Substitutions in a nanobody modelled against a Cytophagales SGNH/GDSL hydrolase

The starting design was a 121-residue nanobody (VHH) that sat against several loops and neighbouring helices of its target, an SGNH/GDSL hydrolase family protein from a Cytophagales bacterium. No experiments stand behind the structures or binding outcomes described here; all were computed.

Target sequence: MIRLRLLLGCWLILNPTIAEPLRVLFVGNSLTYTHDLPGMLTQVAKAYGQEVDTECLCLPNYAVVDHLDFGPLEHKLLNEDWDYVVVQQGPSSQAEGFDLLLEAGEKIQAILASKDTQLVFFMVWPSRLYYHTFDGVVSHYGEAASACGADLVPVGIHWQDYQVEYDSWELYGPDGFHPSVAGSFLSVLCFIQFLWPTQDIRALAYFSYSKWVDKVTFQKIVKVVWEE

Starting nanobody sequence: DVQLQESGGGSVQAGGSLTLSCTASGLTLDDPRMGWYRQAPGKERELIATIVIDDVIAYKDSVQGRFIITRDNTGDNTKSTVTLQMNRLKPEDTAVYYCNTREIYEGLITWGQGTRVTVSS

Residues are numbered sequentially along each chain, not by an antibody scheme. Binder R33 in CDR1 and R102 in CDR3 formed salt bridges with target D66. Framework L47 and CDR2 residues T50 and A58 lay against target F70, while V52 and V56 met target N61 and P60, respectively. In CDR3, I104 touched target N61, Y105 touched F177, L108 touched Q94 and I109 touched E96. Each design was built from the current lead, initially this starting design, and compared with it. Substitutions always refer to the binder.

The first design combined R to N at position 102 with E to M at position 106, both in CDR3. R102 had been paired with target D66, while E106 had only grazed target S93 and Y130. This variant was predicted to bind less tightly than the starting design and was set aside. It could not be placed on the target with confidence, so its contacts were unknown. Losing the charge opposite D66 was a plausible cause, although the substitutions were not separated.

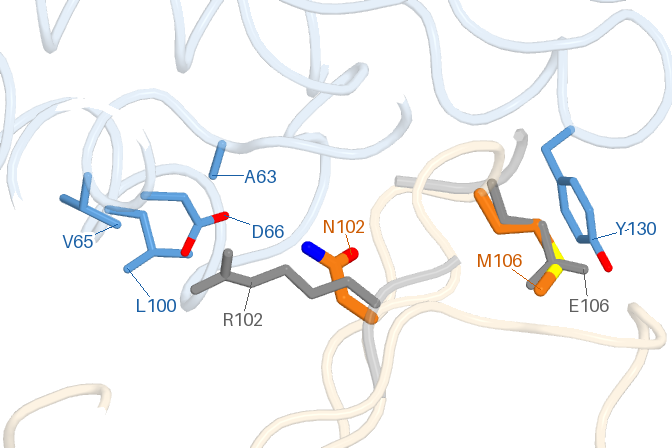
R to N at position 102 and E to M at position 106 near target D66 and Y130, with old side chains in gray, new ones in orange and target residues in blue. Dashes in these pictures mark polar contacts in a single prediction; the text goes by what most predictions agree on, which may be fewer bonds.

The second design changed I to S at position 109, where the CDR3 isoleucine had rested against E96 in a target helix. The complex was expected to form far more readily, and this became the current lead. S109 hydrogen-bonded to E96 through both its backbone and its side chain. A small hydroxyl-bearing residue probably suited the carboxylate better than a branched hydrocarbon, which could cover the charge but offer it no partner.

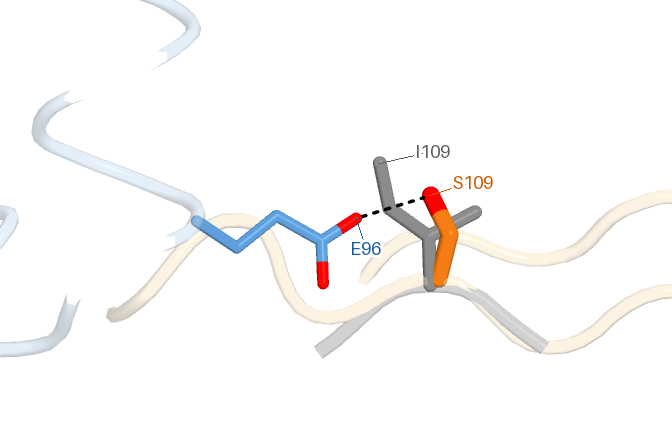
I to S at position 109 beside target E96, with the old binder laid onto the new pose.

The third design made two CDR3 substitutions, I to E at position 104 and E to L at position 106. I104 had contacted target N61. In the current lead, E106 lay against target S93 and Q94 and hydrogen-bonded to them, with a backbone bond to G97 as well. The calculations suggested that the pair strengthened binding, and both were carried forward. E104 lay against target F177, L106 rested on Q94 and Y130, and binder Y105 gained contact with target L129. Nonpolar packing beside Y130 may have outweighed the lost hydrogen bonds, which a glutamate makes only at the cost of shedding water, but neither substitution could be credited alone.

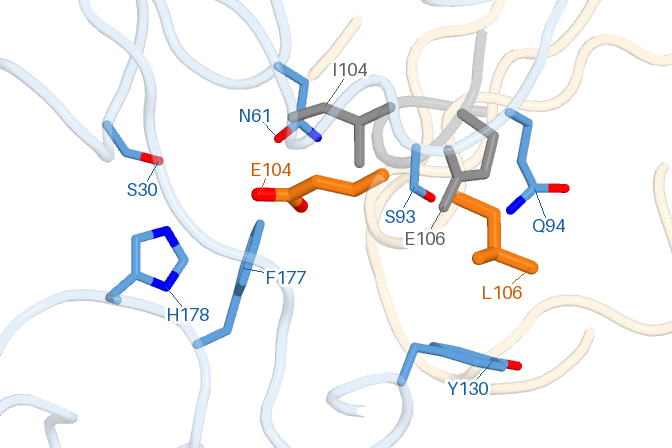
I to E at position 104 and E to L at position 106, with target N61, S93, Q94, Y130 and F177.

The fourth design changed E to K at position 104 and Y to F at position 105. E104 had touched target F177, and Y105 had lain among target S127, L129, Y130 and F177. The predicted effect on binding was roughly neutral, and the current lead was kept. K104 contacted N61 and F177, while F105 retained its neighbours except L129. Unless the two effects cancelled, neither the sign of the charge at 104 nor the hydroxyl at 105 mattered much.

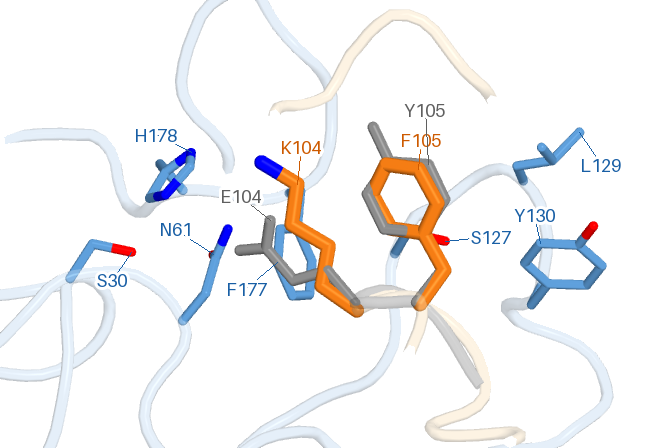
E to K at position 104 and Y to F at position 105, with target N61, S127, L129, Y130 and F177.

The fifth design changed G to L at position 107, a CDR3 glycine that had scarcely reached target E96. Modelled binding went up, and this became the current lead. L107 fitted against the target loop at Q89 and G90. Binder R102 also gained a hydrogen bond to the backbone of target N61, while E104 left F177. The side chain probably filled space that glycine had left empty and may have steadied CDR3.

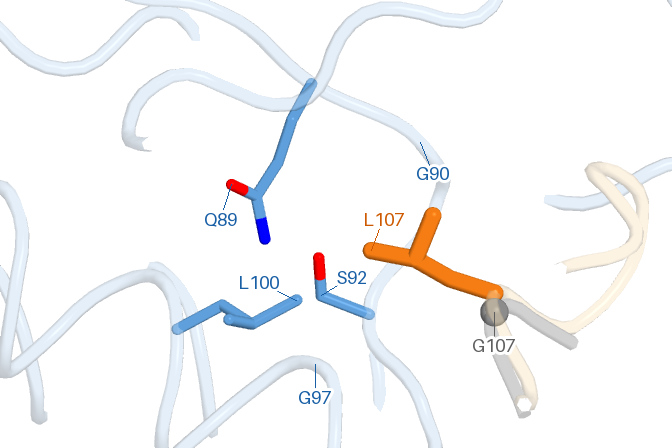
G to L at position 107, with target Q89, G90, S92, G97 and L100.

The sixth design changed I to S at position 53 in CDR2, where the isoleucine had come to rest on target P60. The prediction was that this variant might well bind as tightly as the current lead, and it was not adopted. S53 made no lasting target contact, and binder E104 returned to target F177 as Y105 lost L129. The isoleucine's contact appeared dispensable, perhaps because binder V52 and V56 also covered P60.

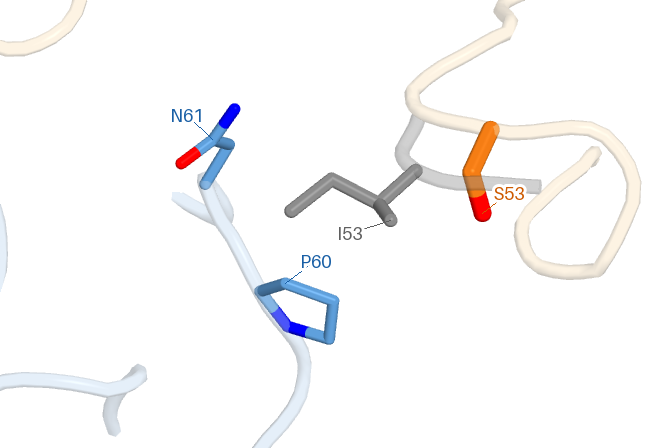
I to S at position 53, beside target P60 and N61.

The seventh design changed A to F at position 58, a CDR2 alanine lying against target F70. The complex was expected to form less readily, and the alanine was retained. F58 still touched F70, but binder V56 lost its contact with target P60. Although aromatic rings often pack well together, the added bulk here may have pushed CDR2 out of its close fit.

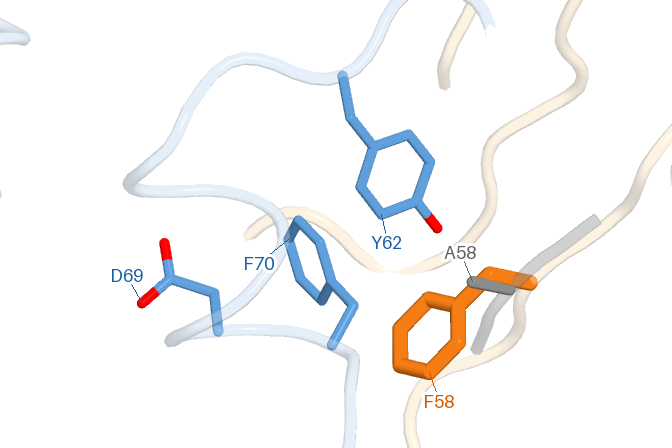
A to F at position 58, with target Y62, D69 and F70.

The eighth design changed R to L at position 102. The arginine had held both the salt bridge to target D66 and the hydrogen bond to the N61 backbone. The calculations indicated much weaker binding, and the substitution was dropped. L102 merely brushed target E96. Leucine could supply neither charge nor a side-chain hydrogen bond, so the long cationic side chain was probably essential to this contact, consistent with the first design, which also lacked it.

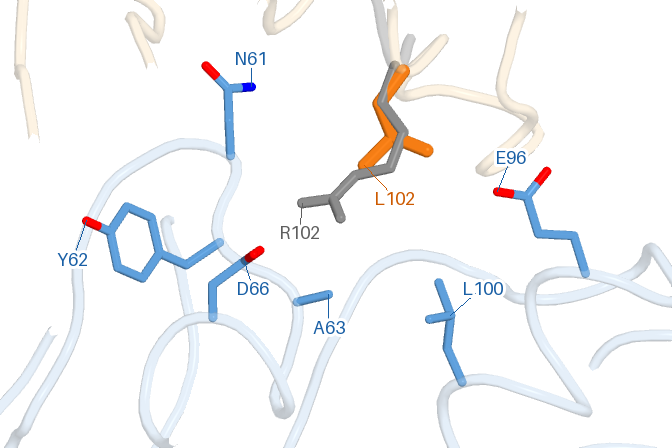
R to L at position 102, with target N61, D66 and E96.

The ninth design changed L to T at position 107, where the leucine had met target Q89 and G90. The computed effect was about neutral, so the leucine stayed. T107 lay against target S92 and G97 and hydrogen-bonded to the S92 backbone. The backbone of binder D31 also bonded to target N61, and E104 regained F177. These new contacts apparently made up for the leucine's packing, suggesting that the position could be filled in more than one way.

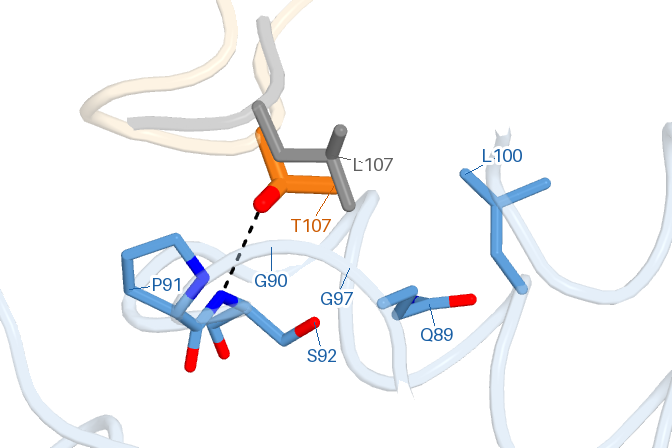
L to T at position 107, with target Q89, G90, S92 and G97.

The tenth design combined R to S at position 33 with A to F at position 58. R33 had touched target N61 and paired with D66, and A58 had contacted F70. Predicted binding fell sharply, and both substitutions were discarded. S33 kept N61 but not the salt bridge, and F58 only skimmed target Y62. Binder T50 lost target F70, V56 lost P60 and R102 lost its bond to N61, although E104 regained F177. Since F58 alone had cost less, removing R33 probably added to the damage.

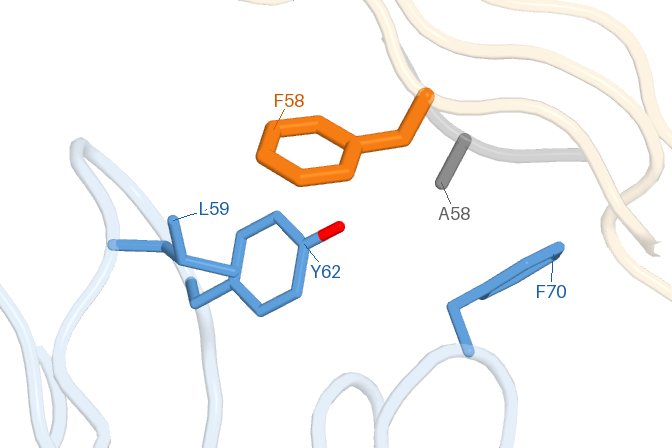
A to F at position 58, with target L59, Y62 and F70.

The eleventh design combined L to N at position 107 with S to F at position 109. L107 had rested on target Q89 and G90, and S109 had hydrogen-bonded to E96. This variant was predicted to bind far less tightly than the current lead and was not kept. N107 bonded to the backbones of target G90 and S92, while F109 lay on L100 without the bonds to E96. Binder R102 lost its bond to target N61, and E104 touched F177. Position 107 had tolerated a polar threonine, and 109 had fared better with serine than isoleucine, so F109 was the likelier cause, though it was not tested alone.

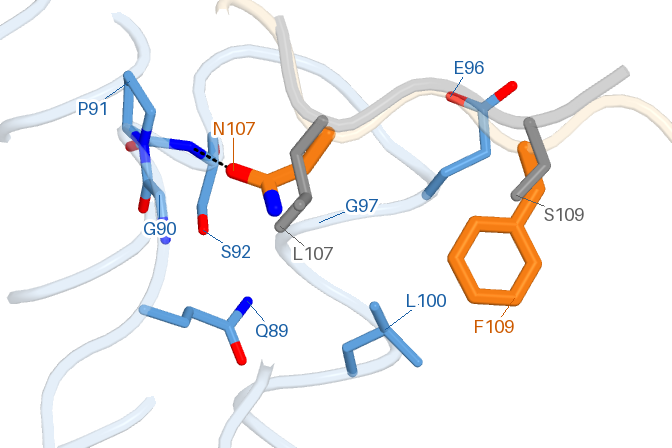
L to N at position 107 and S to F at position 109, with target G90, S92, E96 and L100.

The twelfth design combined Y to E at position 59 in CDR2 with L to R at position 107. Y59 had been in marginal contact with target F70, and L107 had lain against Q89 and G90. The complex was expected to form far less readily, and the current lead stood. No reliable placement emerged, so contacts could not explain the result. Arginine may have been too long or too charged for the space at 107, but E59 could also have been responsible.

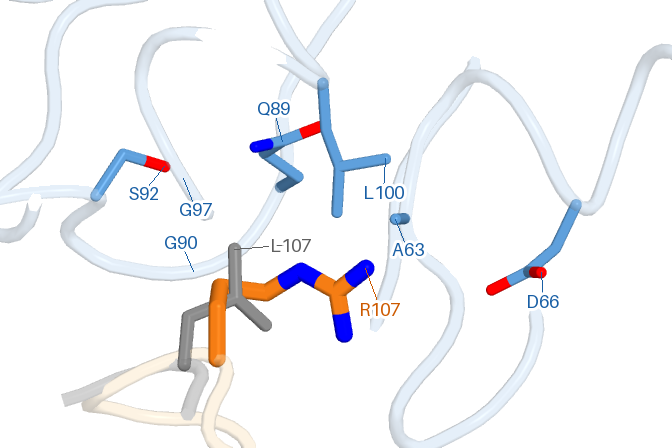
L to R at position 107, with target D66, Q89, G90 and S92.

The thirteenth design changed L to F at position 106, where the leucine had contacted target Q94 and Y130. The calculations pointed to weaker binding, and the leucine was retained. F106 kept both neighbours and reached target T133, but binder Y105 lost L129 and E104 shifted from N61 to F177. The larger, rigid ring may have gained its extra reach by disturbing the rest of the loop.

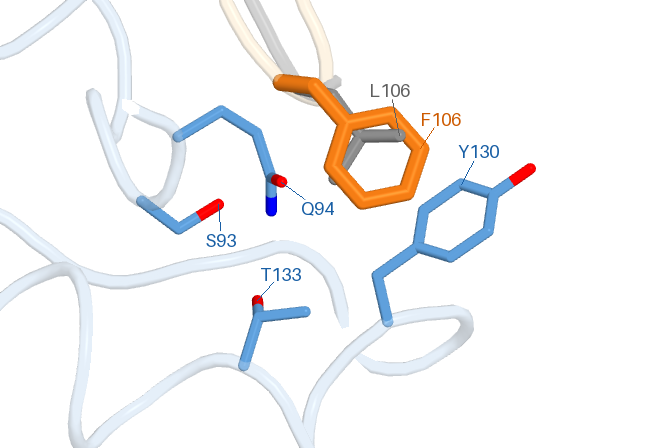
L to F at position 106, with target S93, Q94, Y130 and T133.

The fourteenth design changed Y to W at position 105, the tyrosine among target S127, L129, Y130 and F177. Modelled binding was essentially unchanged, and the tyrosine stayed. W105 kept these neighbours and added target D175, while binder E104 touched target F177 and hydrogen-bonded to S30. The site seemed to accept different aromatic rings, and the contacts did not explain why the additions brought no gain.

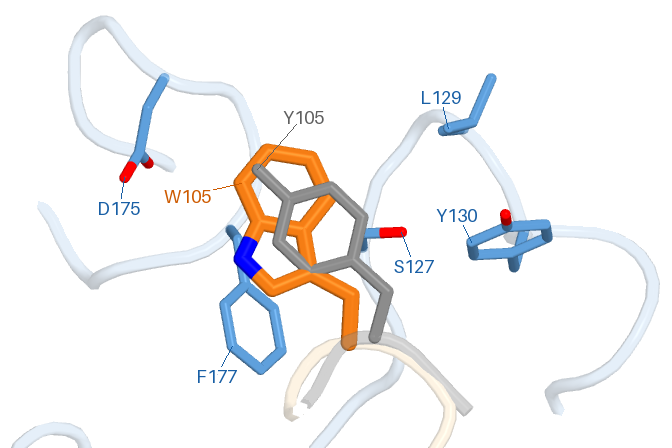
Y to W at position 105, with target S127, L129, Y130, D175 and F177.

The best design overall was the fifth, carrying I to E at position 104, E to L at position 106, G to L at position 107 and I to S at position 109. Its interface was modelled with confidence, and it was predicted to bind far better than the starting design.

Final nanobody sequence: DVQLQESGGGSVQAGGSLTLSCTASGLTLDDPRMGWYRQAPGKERELIATIVIDDVIAYKDSVQGRFIITRDNTGDNTKSTVTLQMNRLKPEDTAVYYCNTREEYLLLSTWGQGTRVTVSS

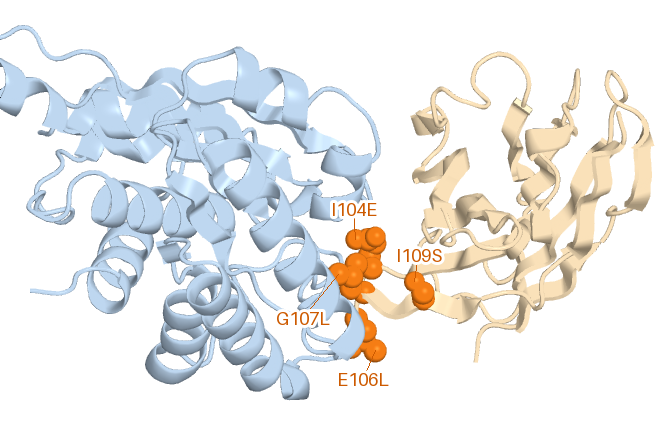
The whole final complex, with the target in pale blue, the binder in pale orange and the side chains that differ from the start as orange spheres.

For this target, the predictions favored arginine at binder position 102, and probably at 33, to pair with target D66, and a small hydrogen-bonding serine at 109 facing E96. They favored leucine or threonine at 107 against the target loop from Q89 to S92, leucine at 106 beside Q94 and Y130, and an aromatic ring at 105 near Y130 and F177. Alanine was preferred at 58, where it joined binder L47 and T50 against target F70, while positions 53 and 104 appeared tolerant. The predictions argued against removing either arginine, placing phenylalanine at 58 or 106, or setting a bulky hydrophobic residue at 109, and less certainly against arginine at 107 or glutamate at 59, which were tried only together.